An antibody facing this site had to satisfy a chemically mixed surface, where helices, a strand and loops set hydrophobic side chains beside polar groups and charges of both signs. The target was a 4-vinyl reductase 4VR domain-containing protein from Candidatus Marsarchaeota group 2, and the binder was an Fv. All structures and binding effects described here were computed, not measured.

Target sequence: MLELLVREIESDDAGRASRYMKGVAKRLARELLGKRATTVGVKEAADLLNNLGFHTSYSETDGEATITSANCILRRLALKHSTQVCSGLHTWLIEELTGKGSVKLERCMAYGDEVCVHTVPFPNRVAN

Starting Fv: VH: QVQLVQSGAEVKKPGASVKLSCKASGYTFTSYTMHWVRQAPGQSLEWLGWIVPSTGGTQYSQKFQDRVTITRDTSARTSYMELSSLRSGDTAVYFCARAIKKGGRPAFDYWGKGTLVTVSS VL: DIQMTQSPDSLAVSLGERATINCKSSQSLYQEGMRKEFLAWYQQKPGQPPKVLIYWASTRYSGVPDRFSASGSGTDFTLTISSLQAADVAVYYCHQSLQPPLTFGQGTKVEIK

Numbering runs sequentially along each chain. Binder residues are marked heavy-chain or light-chain, and all others belong to the target.

The first variant combined heavy-chain Gly103 to Asn with light-chain Gln31 to Asn and Ser97 to Trp, and its predicted effect on binding was unfavorable. Light-chain Asn31, in CDR-L1, kept hydrogen bonds to target Ser87 and Tyr111 but lost the bond to Gln84 and the packing against Tyr111. In CDR-H3, heavy-chain Asn103 gained a hydrogen bond to Glu106, while heavy-chain Gly104 lost its backbone bond to Asp113. The tryptophan only grazed Tyr111.

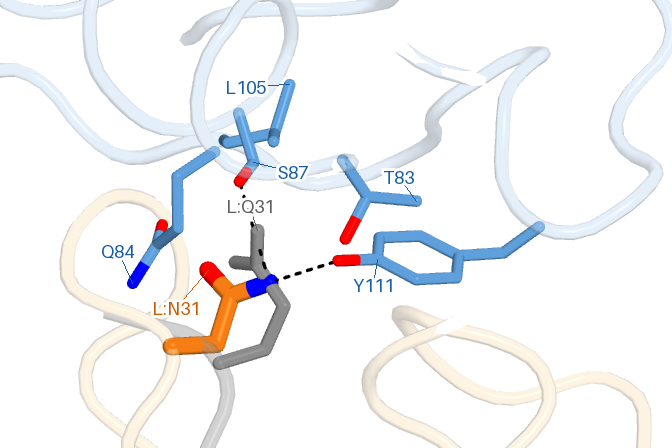
Light-chain Gln31 to Asn, with the old side chain gray, the new one orange, and target residues including Gln84, Ser87 and Tyr111 blue. The close-ups each come from a single predicted structure, whose polar contacts are dashed; some don't hold up in repeat predictions, and the text doesn't count them.

Heavy-chain Trp50 to Glu with light-chain Pro100 to Ile was likely a major setback, and no reliable complex emerged. The CDR-H2 tryptophan had lain against target Leu79, Ala110, Tyr111 and Gly112, and the CDR-L3 proline against Leu79. A carboxylate would plausibly suit that largely nonpolar patch poorly, though the mutations were not separated.

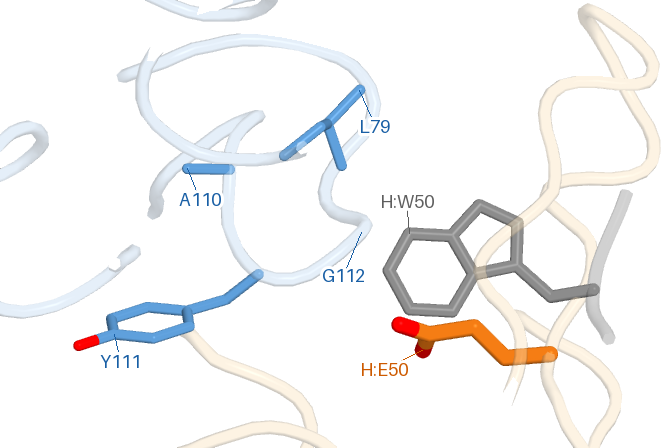
Heavy-chain Trp50 to Glu, with target Leu79, Ala110, Tyr111 and Gly112.

Against the running best, heavy-chain Tyr32 to His with light-chain Met34 to Asn and Gln99 to Tyr likely lost heavily on binding. The Fv could not be placed with confidence. The original tyrosine had made no lasting contact, so I suspected the loss of the methionine's packing against target Leu105, Arg107, Cys108 and Tyr111, or of the glutamine's hydrogen bonds to Thr83.

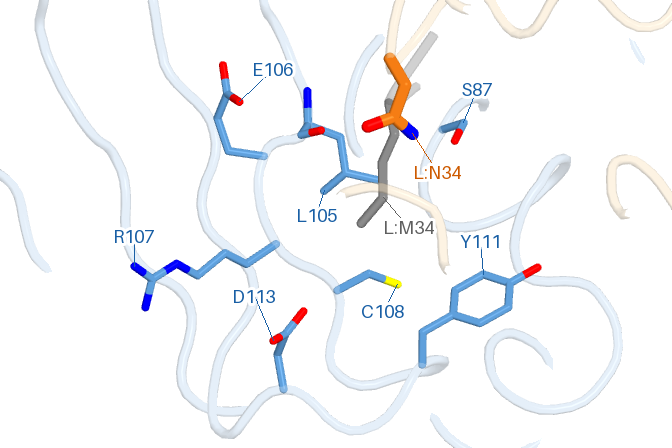
Light-chain Met34 to Asn, with target Leu105, Arg107, Cys108 and Tyr111.

With heavy-chain Gln59 to Met and Arg105 to His, the Fv was predicted to bind much as before. Methionine rested on target Leu79 as glutamine had. The CDR-H3 arginine had formed a salt bridge with Asp113 while sitting near the like charge of Arg107, whereas histidine hydrogen-bonded to Asp113 and the Tyr111 backbone. Gains and losses may have cancelled, and the starting design remained the running best.

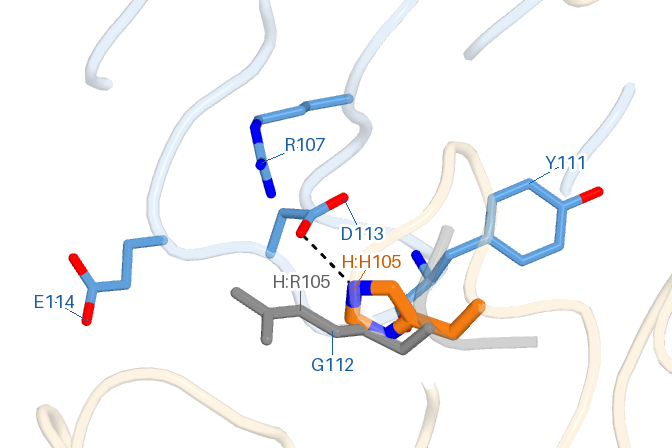
Heavy-chain Arg105 to His, with target Arg107, Tyr111 and Asp113.

The variant with heavy-chain Gly104 to Asp and light-chain Arg35 to Lys was expected to bind worse. The aspartate lost glycine's backbone hydrogen bond to target Asp113, itself an acid, and found no steady partner. The lysine exchanged arginine's bond to the Val103 backbone for a salt bridge with Glu95. Heavy-chain Thr33 and Trp50 also let go of target Gly112, suggesting a looser hold on that loop.

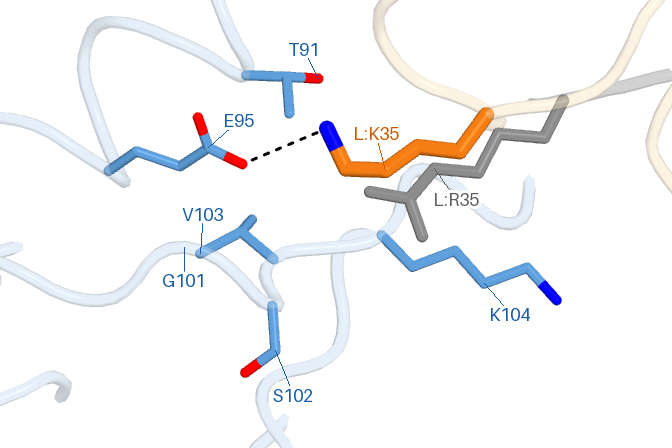
Light-chain Arg35 to Lys, with target Glu95, Val103 and Lys104.

For heavy-chain Trp50 to Tyr and Ser54 to Tyr with light-chain Gln31 to Leu, the computed effect was strongly unfavorable, leaving no trustworthy pose. Leucine could not supply glutamine's side-chain hydrogen bonds to target Gln84, Ser87 and Tyr111, and tyrosine offered less packing surface than tryptophan. Either could have mattered, as could added bulk where serine had only brushed Glu114.

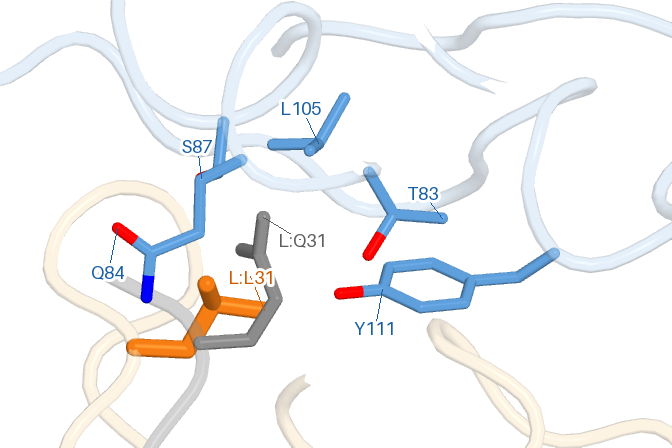
Light-chain Gln31 to Leu, with target Gln84, Ser87 and Tyr111.

Light-chain Gln31 to Thr with light-chain Arg35 to Asn was likely a wash, and neither was kept. Threonine preserved the hydrogen bonds to target Ser87 and Tyr111 but not Gln84, and asparagine gave up the Val103 backbone. A new salt bridge between light-chain Glu32 and target Lys22 may have helped compensate.

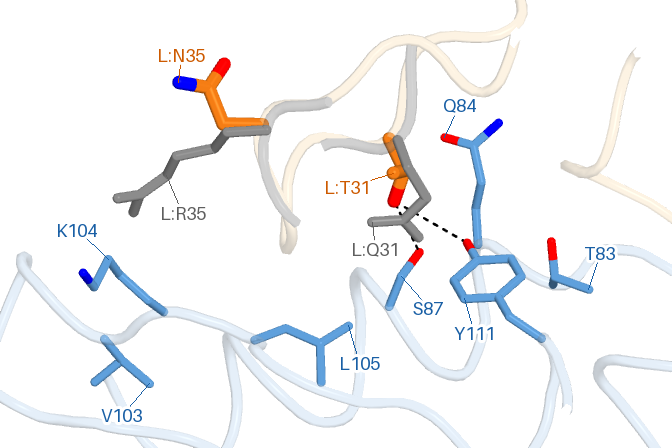
Light-chain Gln31 to Thr and Arg35 to Asn, with target Ser87, Val103 and Tyr111.

Heavy-chain Thr30 to Asn with light-chain Phe38 to Tyr and Leu98 to Val lost to the running best on predicted binding. The contacts did not explain why. Like their predecessors, the asparagine skimmed target Glu114, the tyrosine leaned on Tyr111, and the valine backbone hydrogen-bonded to Thr83.

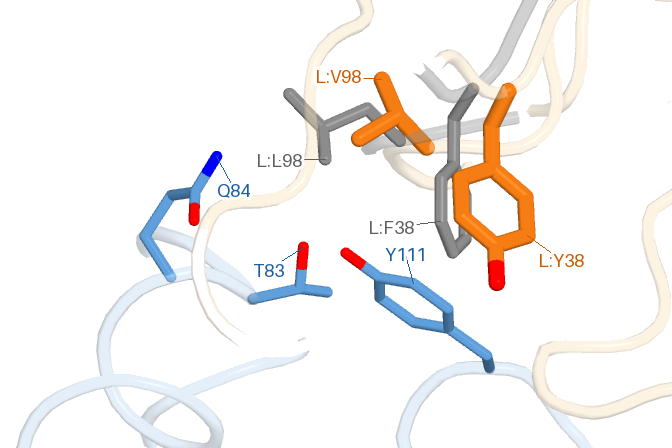
Light-chain Leu98 to Val and Phe38 to Tyr, with target Thr83, Gln84 and Tyr111.

With heavy-chain Arg105 to Gln and light-chain Leu98 to Phe, the Fv was predicted to bind more readily. Glutamine surrendered the salt bridge to target Asp113 but removed the positive charge beside Arg107, packing against Gly112 and hydrogen-bonding to its backbone. In CDR-L3, phenylalanine kept the backbone bond to Thr83, added another to Tyr111 and lay against Gln84. Charge relief and fuller packing may both have contributed, and this variant became the running best.

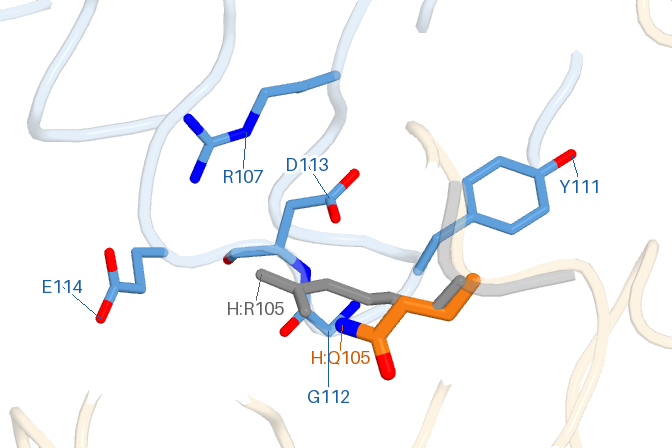
Heavy-chain Arg105 to Gln, with target Arg107, Gly112 and Asp113.

The variant adding light-chain Gln31 to Asn and Met34 to Phe was expected to bind far worse. Phenylalanine touched more of the target than methionine had, spanning Leu105 to Cys108 and Tyr111. However, asparagine lost glutamine's packing against Tyr111, and the backbones of light-chain Tyr30 and Glu32 lost their hydrogen bonds to target Gln84. The new side chains may have shifted CDR-L1 out of position.

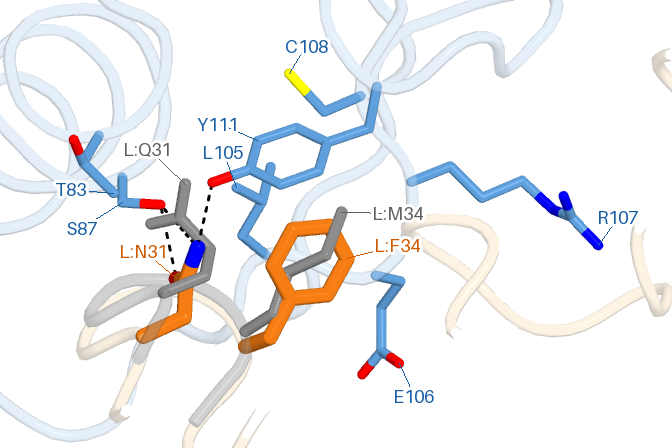
Light-chain Met34 to Phe and Gln31 to Asn, with target Ser87, Leu105, Arg107 and Tyr111.

Light-chain Ser97 to Ala, Phe98 to Leu and Gln99 to Tyr had a strongly unfavorable predicted effect. Restoring leucine cost the packing against target Gln84 and the backbone bond to Tyr111. Tyrosine lay along Ser82, Thr83 and Gln84 without glutamine's hydrogen bonds to the Ala78 and Thr83 backbones, while alanine, like serine, hardly reached the target. CDR-L3 appeared to have lost polar anchoring.

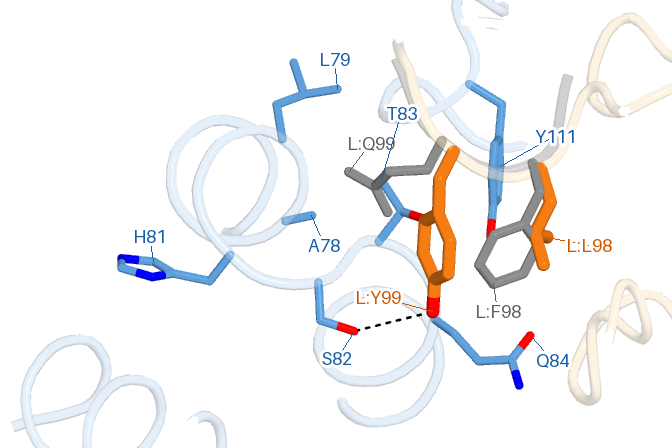
Light-chain Gln99 to Tyr and Phe98 to Leu, with target Ala78, Thr83, Gln84 and Tyr111.

Heavy-chain Trp50 to Pro with light-chain Met34 to Glu and Phe38 to Trp was likely a severe setback, with no dependable binding mode. The original aromatics had both contacted target Tyr111, and the methionine had covered Leu105 and Arg107. Removing one ring, enlarging another and introducing a charge presumably disrupted that packing.

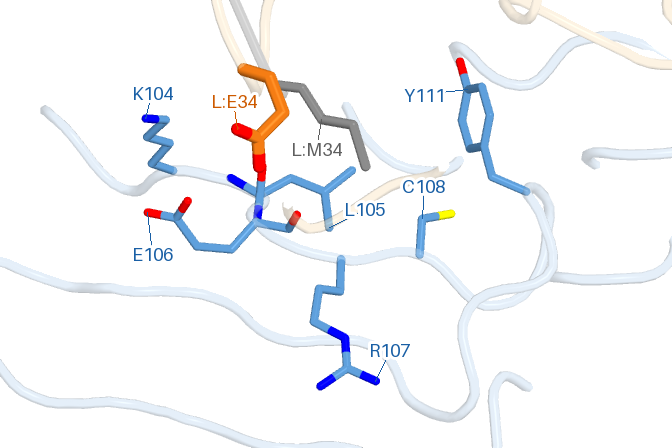
Light-chain Met34 to Glu, laid onto the earlier design's pose, with target Leu105, Glu106 and Arg107.

Against the running best, heavy-chain Gly103 to Gln with light-chain Arg35 to Leu and Pro100 to Trp lost badly on computed binding. Its placement was uncertain. The glycine had scarcely touched the target, but leucine could not reproduce arginine's hydrogen bond to the Val103 backbone, and tryptophan may have been too large where proline had met Leu79.

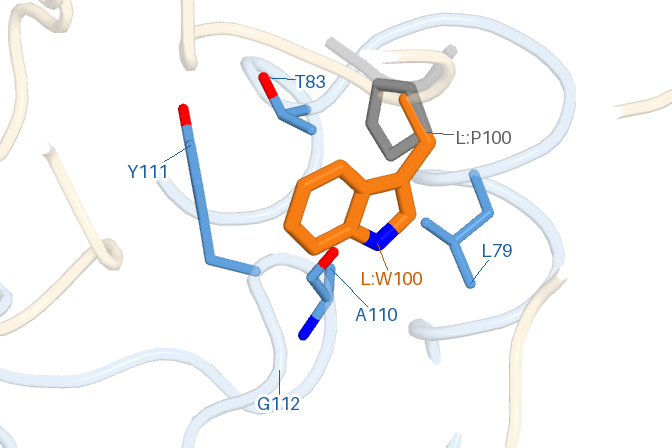
Light-chain Pro100 to Trp, laid onto the earlier design's pose, with target Leu79, Thr83 and Ala110.

With heavy-chain Gly104 to Gln and light-chain Tyr30 to Phe and Gln31 to Arg, the Fv was predicted to bind much less readily. The new glutamine kept the backbone bond to target Asp113, bonded to the Leu105 backbone, and packed against Arg107, Cys108 and Tyr111. CDR-L1, however, lost its hydrogen bonds to Ser87 and Gln84, which may have outweighed those gains.

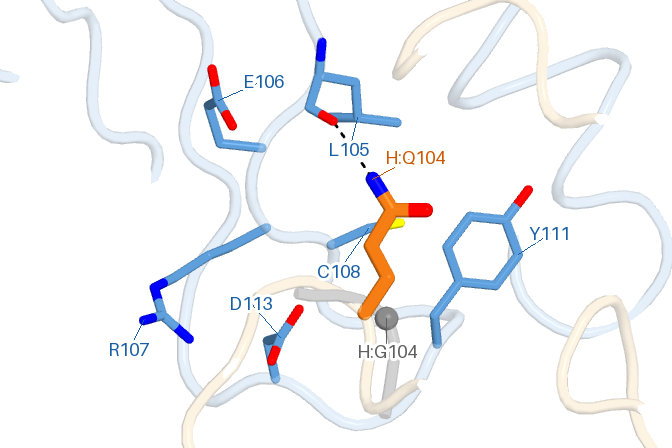
Heavy-chain Gly104 to Gln, with target Leu105, Arg107, Tyr111 and Asp113.

The variant with heavy-chain Gly104 to Thr and light-chain Tyr30 to Ser and Pro100 to Leu was expected to bind far worse. No convincing complex was available to explain it. The glycine and tyrosine had bonded through their backbones to target Asp113 and Gln84, respectively, and the proline had met Leu79, so altered loop shape was one possibility.

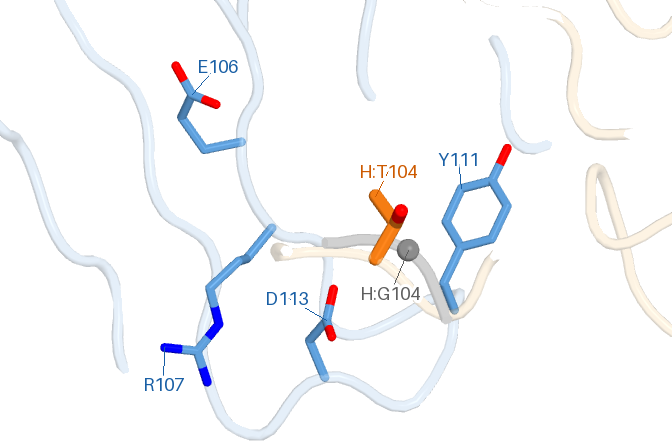
Heavy-chain Gly104 to Thr, laid onto the earlier design's pose, with target Arg107, Tyr111 and Asp113.

Light-chain Gly33 to Pro, Gln99 to Asn and Pro100 to His had a favorable predicted effect. The new proline retained glycine's backbone hydrogen bond with target Leu105 and added packing against Ser87, Thr91, Trp92 and Leu105. Beside it, light-chain Glu32 gained a salt bridge with target Lys22 and contact with Trp92. Asparagine kept only the bond to the Thr83 backbone, and histidine touched the target lightly. That pointed to CDR-L1 as the source of the gain, though no variant isolated it. All three mutations entered the running best.

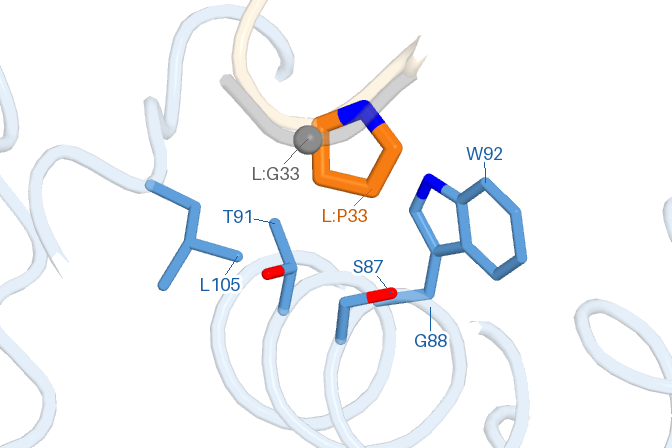
Light-chain Gly33 to Pro, with target Ser87, Thr91, Trp92 and Leu105.

Heavy-chain Thr33 to Trp with light-chain Glu32 to Ile and Phe38 to Val was likely a large setback, and the Fv found no well-defined position. The mutations removed the threonine that bonded to the target Gly112 backbone, the charge paired with Lys22 and the ring against Tyr111. Any of these losses could have contributed.

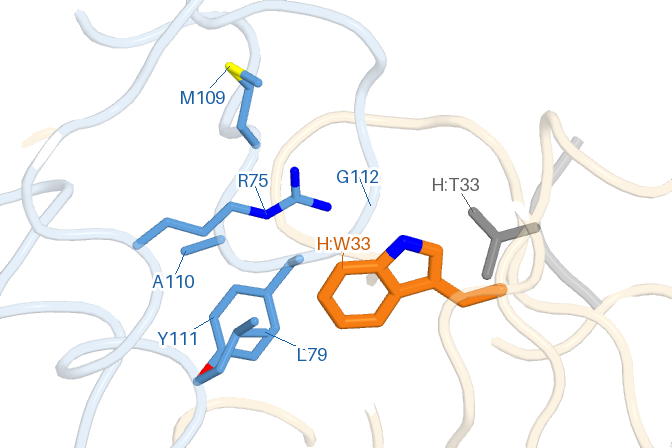
Heavy-chain Thr33 to Trp, with target Leu79, Ala110, Tyr111 and Gly112.

The best design overall carried heavy-chain Arg105 to Gln and light-chain Gly33 to Pro, Leu98 to Phe, Gln99 to Asn and Pro100 to His. It was predicted to bind far better than the start, with moderate confidence in the modelled interface.

Final Fv: VH: QVQLVQSGAEVKKPGASVKLSCKASGYTFTSYTMHWVRQAPGQSLEWLGWIVPSTGGTQYSQKFQDRVTITRDTSARTSYMELSSLRSGDTAVYFCARAIKKGGQPAFDYWGKGTLVTVSS VL: DIQMTQSPDSLAVSLGERATINCKSSQSLYQEPMRKEFLAWYQQKPGQPPKVLIYWASTRYSGVPDRFSASGSGTDFTLTISSLQAADVAVYYCHQSFNHPLTFGQGTKVEIK

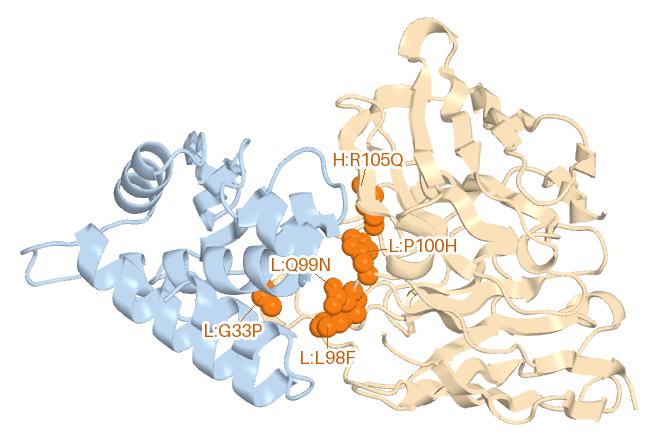
The whole final complex, with the target pale blue, the binder pale orange, and side chains that differ from the start as orange spheres.

The predictions favored a binder that surrounded target Tyr111, using tryptophan at heavy-chain 50, flexible methionine at light-chain 34, phenylalanine at light-chain 38 and a neutral hydrogen-bonding residue at light-chain 31, where glutamine served and threonine appeared tolerable. Along target Gly112 and Asp113, they favored heavy-chain Thr33, Gly104 and an uncharged, polar Gln105. On the helical face, they favored light-chain Pro33 against target Trp92, light-chain Glu32 opposite target Lys22, light-chain Phe98 against target Gln84, and an amide at light-chain 99 for the target Thr83 backbone.

Because mutations always came in groups, the things to avoid were inferences too. The predictions disfavored every variant that replaced heavy-chain Trp50, Gly103 or Gly104, or light-chain Tyr30, Met34 or Phe38. The same held for asparagine, leucine or arginine at light-chain 31, tyrosine at light-chain 99, and large hydrophobic residues at light-chain 100. Added packing was favored where it preserved the hydrogen bonding to target Thr83, Ser87, Leu105 and Asp113, but a larger side chain touching more of the target was not enough in itself.